# Mutating a nanobody against holo-[acyl-carrier-protein] synthase

Target, bacterial holo-[acyl-carrier-protein] synthase: MAIYGVGIDLIRVERIRELFNKSPEKAMKRLFTGQECDYCLKKRDPAPCFAMRFSAKEAFAKALGTGIGKDVGWKDVEVVPDNLGKPEIRLSKKLREYCLQHGIISWHLSLTDDGEYGAALVVLEKREEKD

Starting nanobody, numbered sequentially along the chain: QVQLVESGGGLVQAGGSLRLSCAASESISSFLMMGWFRQAPGPEREFVATISSKDGSTYYRNSVKGRFTISRDNAKNTVYLQMNNMKPEDTAVYYCAALGKGRRRGGFYWAYWGQGTQVTVSS

Structure prediction before any mutation:
Amino acid sequence: MAIYGVGIDLIRVERIRELFNKSPEKAMKRLFTGQECDYCLKKRDPAPCFAMRFSAKEAFAKALGTGIGKDVGWKDVEVVPDNLGKPEIRLSKKLREYCLQHGIISWHLSLTDDGEYGAALVVLEKREEKD
Amino acid sequence: QVQLVESGGGLVQAGGSLRLSCAASESISSFLMMGWFRQAPGPEREFVATISSKDGSTYYRNSVKGRFTISRDNAKNTVYLQMNNMKPEDTAVYYCAALGKGRRRGGFYWAYWGQGTQVTVSS
Repeated sequence: MAIYGVGIDLIRVERIRELFNKSPEKAMKRLFTGQECDYCLKKRDPAPCFAMRFSAKEAFAKALGTGIGKDVGWKDVEVVPDNLGKPEIRLSKKLREYCLQHGIISWHLSLTDDGEYGAALVVLEKREEKD
Repeated sequence: QVQLVESGGGLVQAGGSLRLSCAASESISSFLMMGWFRQAPGPEREFVATISSKDGSTYYRNSVKGRFTISRDNAKNTVYLQMNNMKPEDTAVYYCAALGKGRRRGGFYWAYWGQGTQVTVSS
């Protein structure tokens, strides 16, 4: 197993509140997928849920070394719960192909928060180089 | 104190229609969004639809798109949920909620909730 990159992101939950207070419809349309919105909007306080997803997208882009932009769009990285509720990353077709072209074969996510801040860690694994 | 009062719930046959109303005790344009949620026995409460106060943009849970319509009447301080082609899985207590600014942390949370109105879809 080889590591392509690691990304970590720290976010104030209040930053997400400020963003959404300006225009919740624009924030949801531009930054989050439908599944992410469905999941977070059901919570009485949706801001931590959205903050963690925002942070995960940033961490993924950092692990790639690109930042969010032409190669990694906000909606290209989607955070969804698995059957046990564990958050996992799913990639758009475009970003998955980009990762494969760079030898990236798997991605791992960990999220944490304390109510005021959230953090996301992403580890990208690459294909081992062999003879 | 903001009060939200739902009405229009009841019993309907599968394929039928109901219209829910939510009357607010103050201007609904003062909130960021208004929304409808529902709670069936057992499952977690789920979001149904939202409407933005700023530009009237709507957002729907996928399972209700094309069947449910959220709308508003600012003059009456009322939000509506028109439910068409109803299915037994739509059976739930429906709640109106307002997404607003809290006194702490600058808002963006569902601060105000109605008492709920029962909707039952018979098969």

All structures and binding outcomes here are computed, not measured.

## Round 1: L32H + W110Y

Binder Leu32, in CDR1, touches target Asn21. Binder Trp110, in CDR3, rests on target Pro46 and hydrogen-bonds to the backbone of Leu41 and Arg44. How would you describe the impact of L32H + W110Y on binding?

Prediction: Strongly negative, most likely. No reliable pose emerges. Both replacements are more polar and may weaken hydrophobic packing, but their effects cannot be separated.

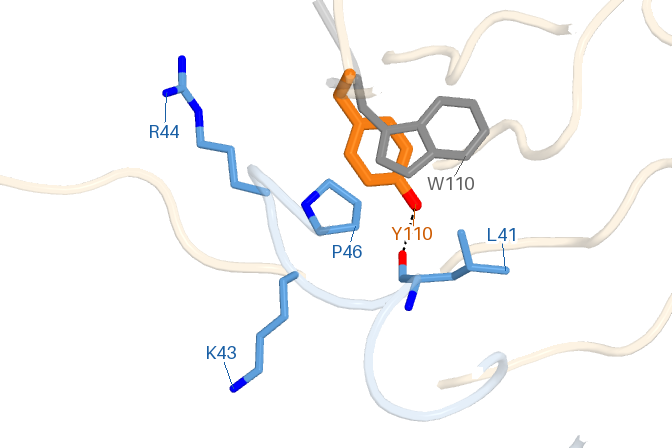
W110Y, with the old side chain gray, the new one orange, and target Leu41, Lys43, Arg44 and Pro46 blue. These views use one predicted model apiece and draw its polar contacts as dashes; a bond that most other predictions lack is treated as absent in the text.

## Round 2: S57R + W110L

Binder Ser57, in CDR2, touches target Glu25, while binder Trp110 covers target Pro46. What's the binding verdict on S57R + W110L?

Prediction: Unfavorable, with much weaker binding. The binder's placement becomes uncertain. Leucine lacks tryptophan's broad ring and side-chain hydrogen-bond donor, though the bulky arginine could also be responsible.

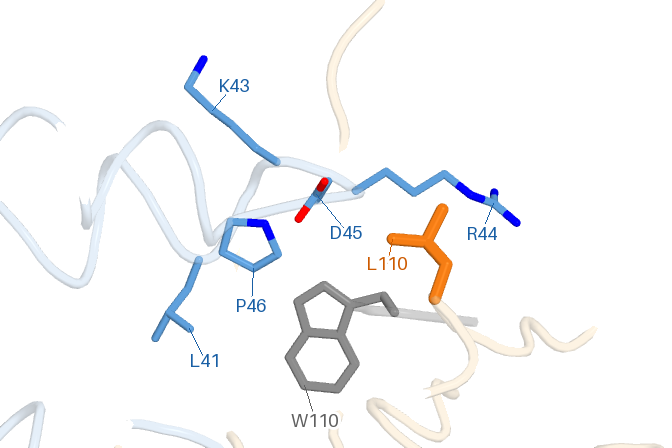
W110L, overlaid on the baseline pose, with target Leu41, Lys43, Arg44, Asp45 and Pro46.

## Round 3: K54S

Binder Lys54, in CDR2, only grazes target Lys22 and Glu25. Would K54S help or hurt the interaction with the target?

Prediction: Neither, really. The serine hydrogen-bonds to target Glu25, while binder Glu44 loses its salt bridge to target Lys42. These changes may cancel, and the baseline stands.

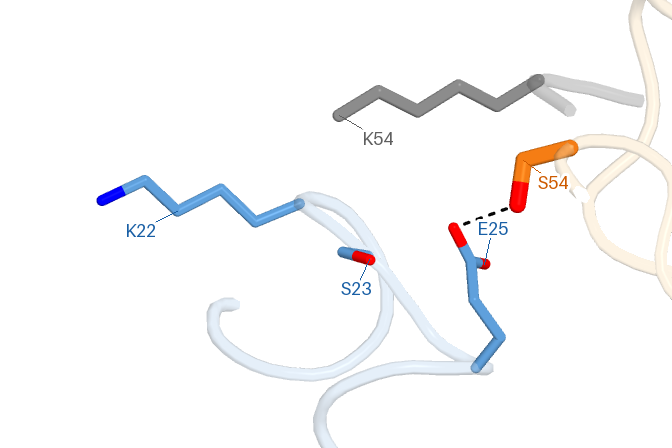
K54S beside target Lys22, Ser23 and Glu25.

## Round 4: S52G + G106T + W110Y

Binder Ser52 (CDR2) hydrogen-bonds to target Glu25, the backbone of binder Gly106 (CDR3) to target Asn21, and binder Trp110 to target Leu41 and Arg44. How would you describe the impact of S52G + G106T + W110Y?

Prediction: Strongly negative, most likely. There is no dependable pose to inspect. Every variant lacking binder Trp110 fares badly, which suggests it is an anchor, although none changes it alone.

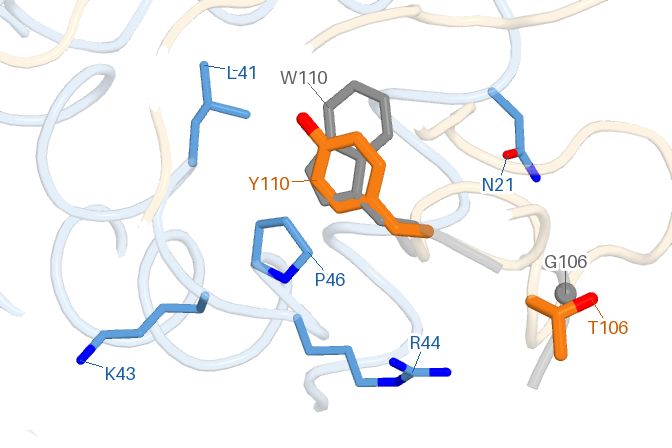
W110Y and G106T with target Asn21, Leu41, Lys43, Arg44 and Pro46.

## Round 5: D55P + Y59G

In CDR2, binder Asp55 sits against the like-charged target Glu25. Binder Tyr59 touches target Cys37 and Leu41 and hydrogen-bonds to Asp38 and the Gly34 backbone. What's the binding verdict on D55P + Y59G?

Prediction: Unfavorable, with weaker binding. Neither new residue keeps a steady contact. Losing tyrosine's interactions probably outweighs any relief from charge repulsion, and proline may also strain the loop.

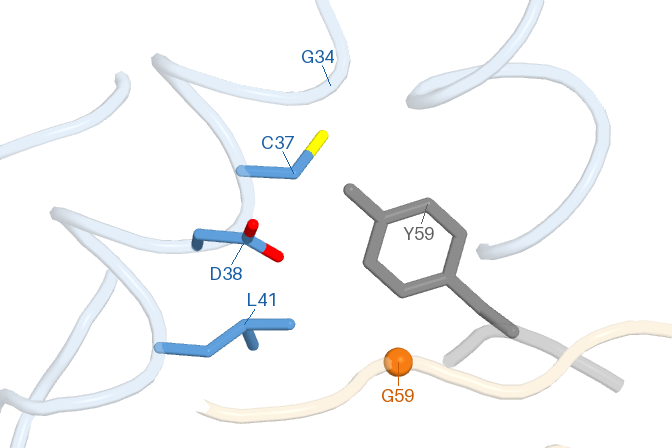
Y59G with target Gly34, Cys37, Asp38 and Leu41.

## Round 6: Y59R

The baseline is still the starting design, whose Tyr59 hydrogen-bonds to target Asp38. Would Y59R help or hurt the interaction?

Prediction: Help. The arginine trades tyrosine's contacts for a salt bridge with target Asp38, and binder Met33 gains contact with target Leu41. Charge pairing on this helix plausibly explains the gain. Y59R enters the baseline.

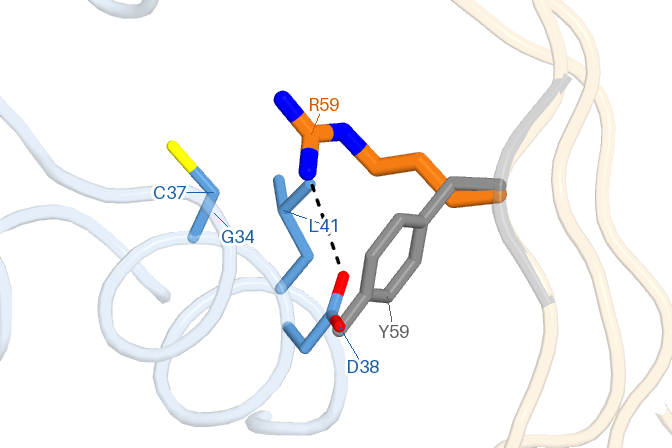
Y59R, with the earlier binder overlaid on the new pose, near target Gly34, Cys37, Asp38 and Leu41.

## Round 7: F108Y + Y109W

In CDR3, binder Phe108 nestles among target Phe20, Pro46, Ala47 and Phe50, and binder Tyr109 touches target Asp45. How would you describe the impact of F108Y + Y109W?

Prediction: Strongly negative, most likely. The complex cannot be modelled with confidence. A hydroxyl may be costly in that nonpolar patch, or the larger neighboring ring may not fit.

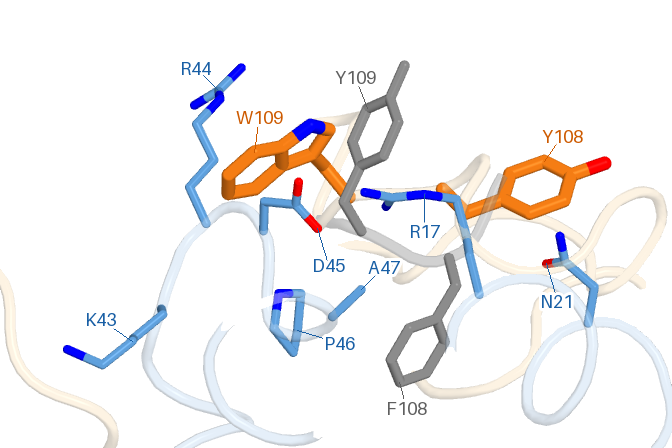
F108Y + Y109W, overlaid on the baseline pose, with target Arg17, Asn21, Arg44, Asp45, Pro46 and Ala47.

## Round 8: L32N

Binder Leu32 now lies against target Pro24. What's the binding verdict on L32N?

Prediction: Unfavorable, with much weaker binding. The asparagine hydrogen-bonds to target Asn21 but gives up the proline contact, and binder Met33 leaves target Leu41. The new bond apparently cannot replace nonpolar packing, perhaps because an amide already bonds well to water.

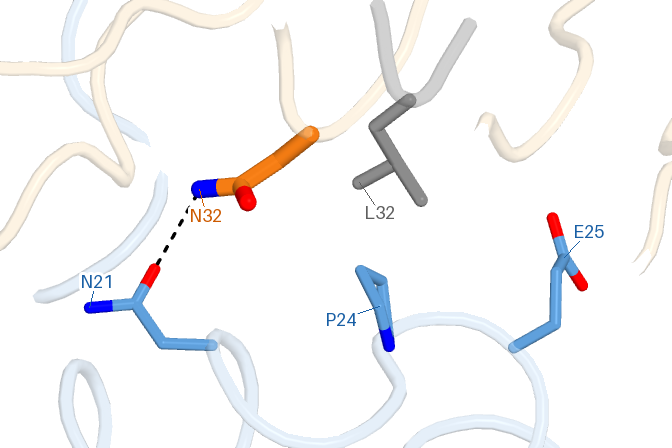
L32N with target Asn21, Pro24 and Glu25.

## Round 9: F108W

Binder Phe108 occupies the patch formed by target Phe20, Pro46, Ala47 and Phe50. Would F108W help or hurt the interaction?

Prediction: Hurt. The tryptophan keeps target Phe20 but exchanges the rest of that patch for Arg17, Pro24 and Met28. In this pose, the larger ring seems unable to sit where phenylalanine does.

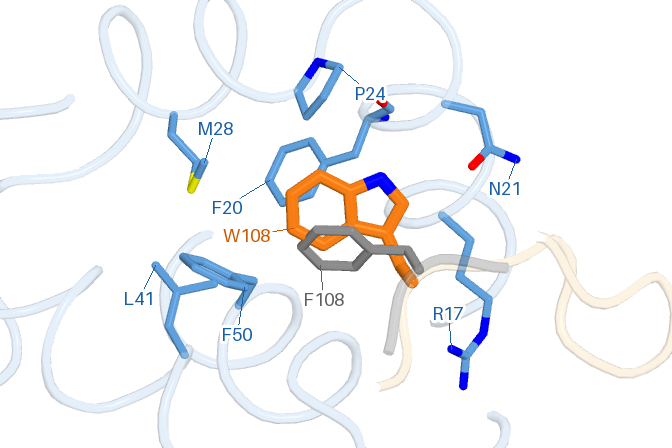
F108W with target Arg17, Phe20, Asn21, Pro24, Met28, Leu41 and Phe50.

## Round 10: R59L + F108W + Y109E

Binder Arg59 pairs with target Asp38, binder Phe108 fills the nonpolar patch, and binder Tyr109 touches target Asp45. How would you describe the impact of R59L + F108W + Y109E?

Prediction: Positive, most likely. The pose shifts. The leucine meets target Glu25, Met28, Lys29 and Cys37, and the tryptophan meets target Arg17 and Phe20. The glutamate touches target Asp45 and forms a salt bridge with Arg44.

Since F108W alone is unfavorable, the shift may be what accommodates it, but no single mutation can take the credit. All three join the baseline.

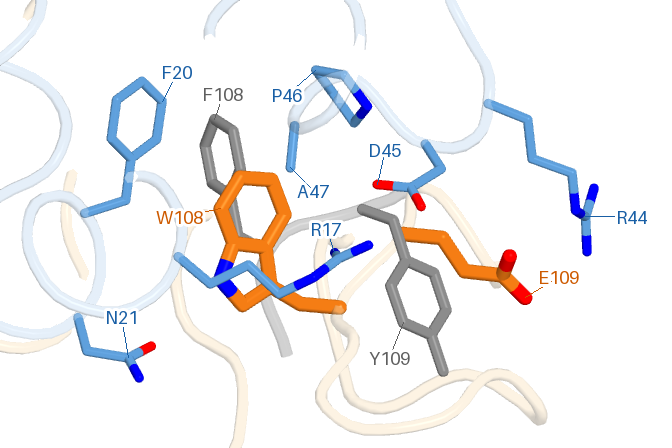
F108W and Y109E with target Arg17, Phe20, Asn21, Arg44, Asp45, Pro46 and Ala47.

## Round 11: G56D + T58N

In CDR2, binder Gly56 has no lasting target contact, while binder Thr58 hydrogen-bonds through its backbone to target Lys29. What's the binding verdict on G56D + T58N?

Prediction: Favorable, with stronger binding. The aspartate finds no steady partner, the asparagine keeps the backbone bond, and binder Asp55 loses a salt bridge to target Lys26. These contacts do not explain the gain. Both mutations are carried forward.

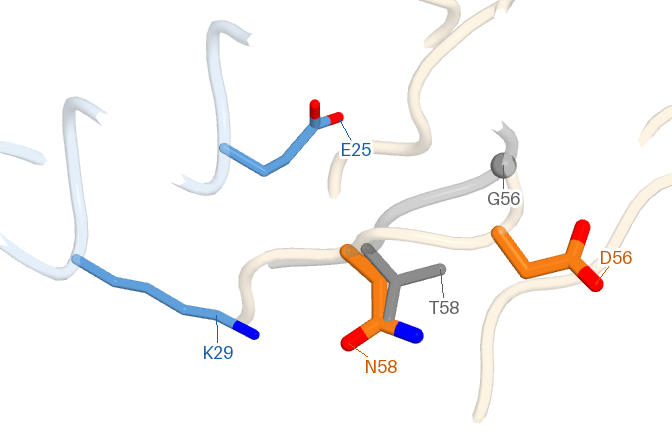
G56D + T58N with target Glu25 and Lys29.

## Round 12: L32P + T50L

Binder Leu32 now touches target Phe20, Asn21 and Pro24, and binder Thr50, in CDR2, hydrogen-bonds to target Glu25. Would L32P + T50L help or hurt the interaction?

Prediction: Hurt, badly. No trustworthy pose is found. Proline may distort CDR1, and a leucine side chain at position 50 cannot hydrogen-bond; either could be responsible.

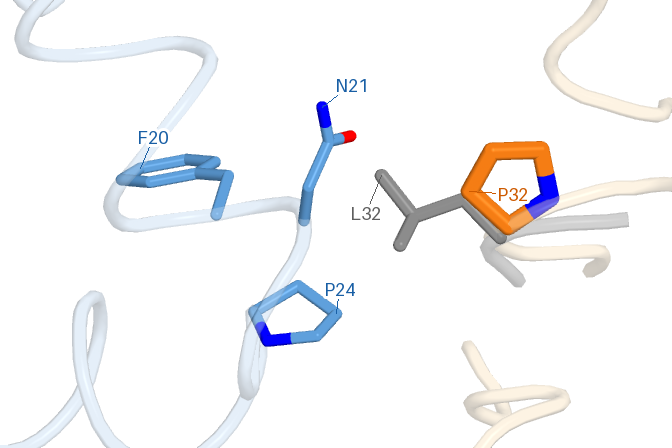
L32P with target Phe20, Asn21 and Pro24.

## Round 13: S52E

The backbone of binder Ser52 hydrogen-bonds to target Glu25. How would you describe the impact of S52E?

Prediction: Strongly negative, most likely. The glutamate adds hydrogen bonds to target Ser23 and the Glu25 backbone, but brings its charge close to that of Glu25. Binder Leu32 loses target Asn21 and Pro24, and binder Trp108 loses its hydrogen bond to target Asn21. Repulsion and disturbed packing probably outweigh the new bonds.

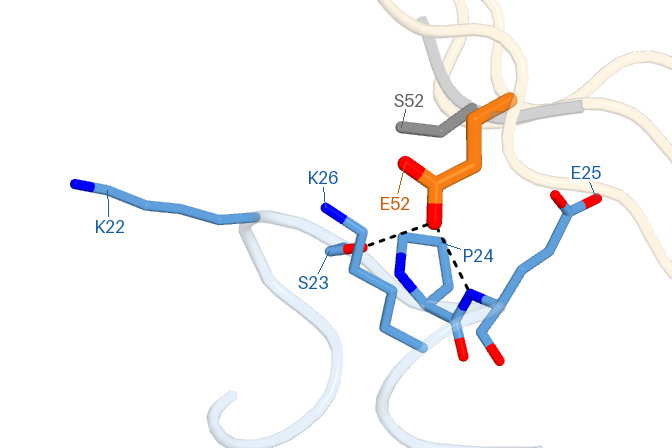
S52E with target Lys22, Ser23, Pro24, Glu25 and Lys26.

## Round 14: R103G

Binder Arg103, in CDR3, makes no consistent contact with the target. What's the binding verdict on R103G?

Prediction: Indifferent, with no real change. Glycine makes none either, suggesting that this side chain contributes little. Binder Asp55 and Ser57 gain contacts with target Lys26, to no evident benefit. The baseline stands.

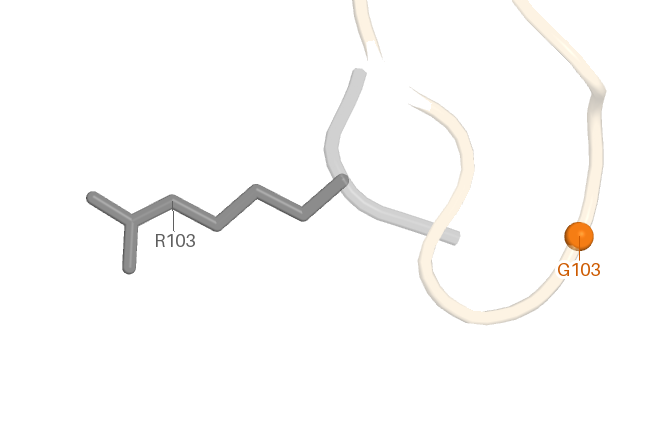
R103G, with the earlier binder overlaid on the new pose and no target residue near enough to draw.

## Round 15: S52A + L59F + E109L

Binder Ser52 bonds to target Glu25, binder Leu59 touches target Met28, Lys29 and Cys37, and binder Glu109 lies against target Arg44 and Asp45. Would S52A + L59F + E109L help or hurt the interaction?

Prediction: Hurt, badly. The alanine touches target Pro24 and loses the bond to Glu25, while the other replacements keep the same neighbors. The lost bond, crowding by phenylalanine or the missing charge beside target Arg44 could each contribute.

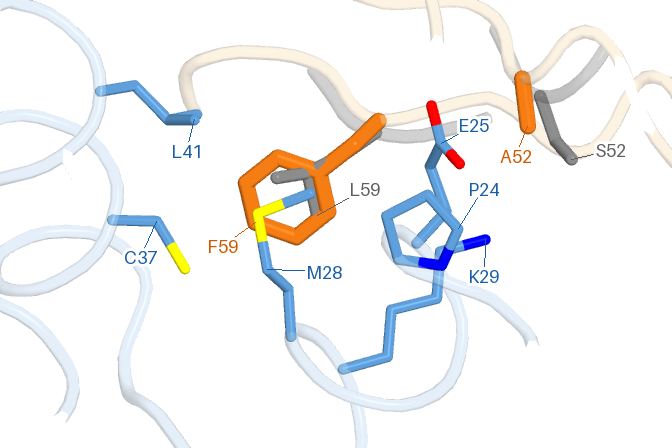
L59F and S52A with target Pro24, Glu25, Met28, Lys29, Cys37 and Leu41.

## The best design: G56D + T58N + Y59L + F108W + Y109E

The design from round 11 is the best overall, with a confidently modelled interface and far stronger predicted binding than the start.

Final sequence: QVQLVESGGGLVQAGGSLRLSCAASESISSFLMMGWFRQAPGPEREFVATISSKDDSNLYRNSVKGRFTISRDNAKNTVYLQMNNMKPEDTAVYYCAALGKGRRRGGWEWAYWGQGTQVTVSS

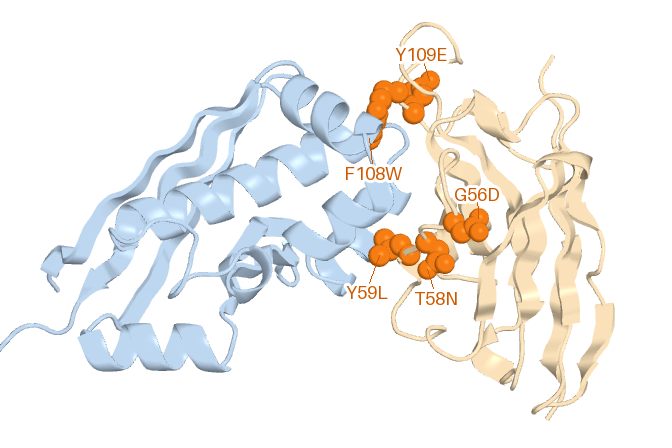
The final complex, with the target pale blue, the binder pale orange, and side chains that differ from the start as orange spheres.

## What this target wants from a binder

The predictions favor hydrophobic side chains at binder positions 32, 108 and 110. Leucine at 32 covers target Phe20 and Pro24. Tryptophan at 110 rests on target Pro46 and bonds to the nearby backbone. Position 108 suits an aromatic ring against target Phe20: phenylalanine in the earlier pose, or tryptophan alongside binder Leu59 and Glu109.

Binder position 59 has more than one solution: arginine paired with target Asp38, or, in the shifted pose, leucine against target Met28 and Cys37. In the final design, binder framework residues Arg61 and Glu44 supply salt bridges to target Asp38 and Lys42, respectively. The small, neutral binder residues Thr50 and Ser52 hydrogen-bond to target Glu25. Binder Asp56 and Asn58 are favored together, for unclear reasons.

The predictions argue against a polar residue at binder position 32, glutamate at 52 and, less directly, replacing Trp110. They also caution against accepting extra hydrogen bonds at the cost of the packing around binder Leu32.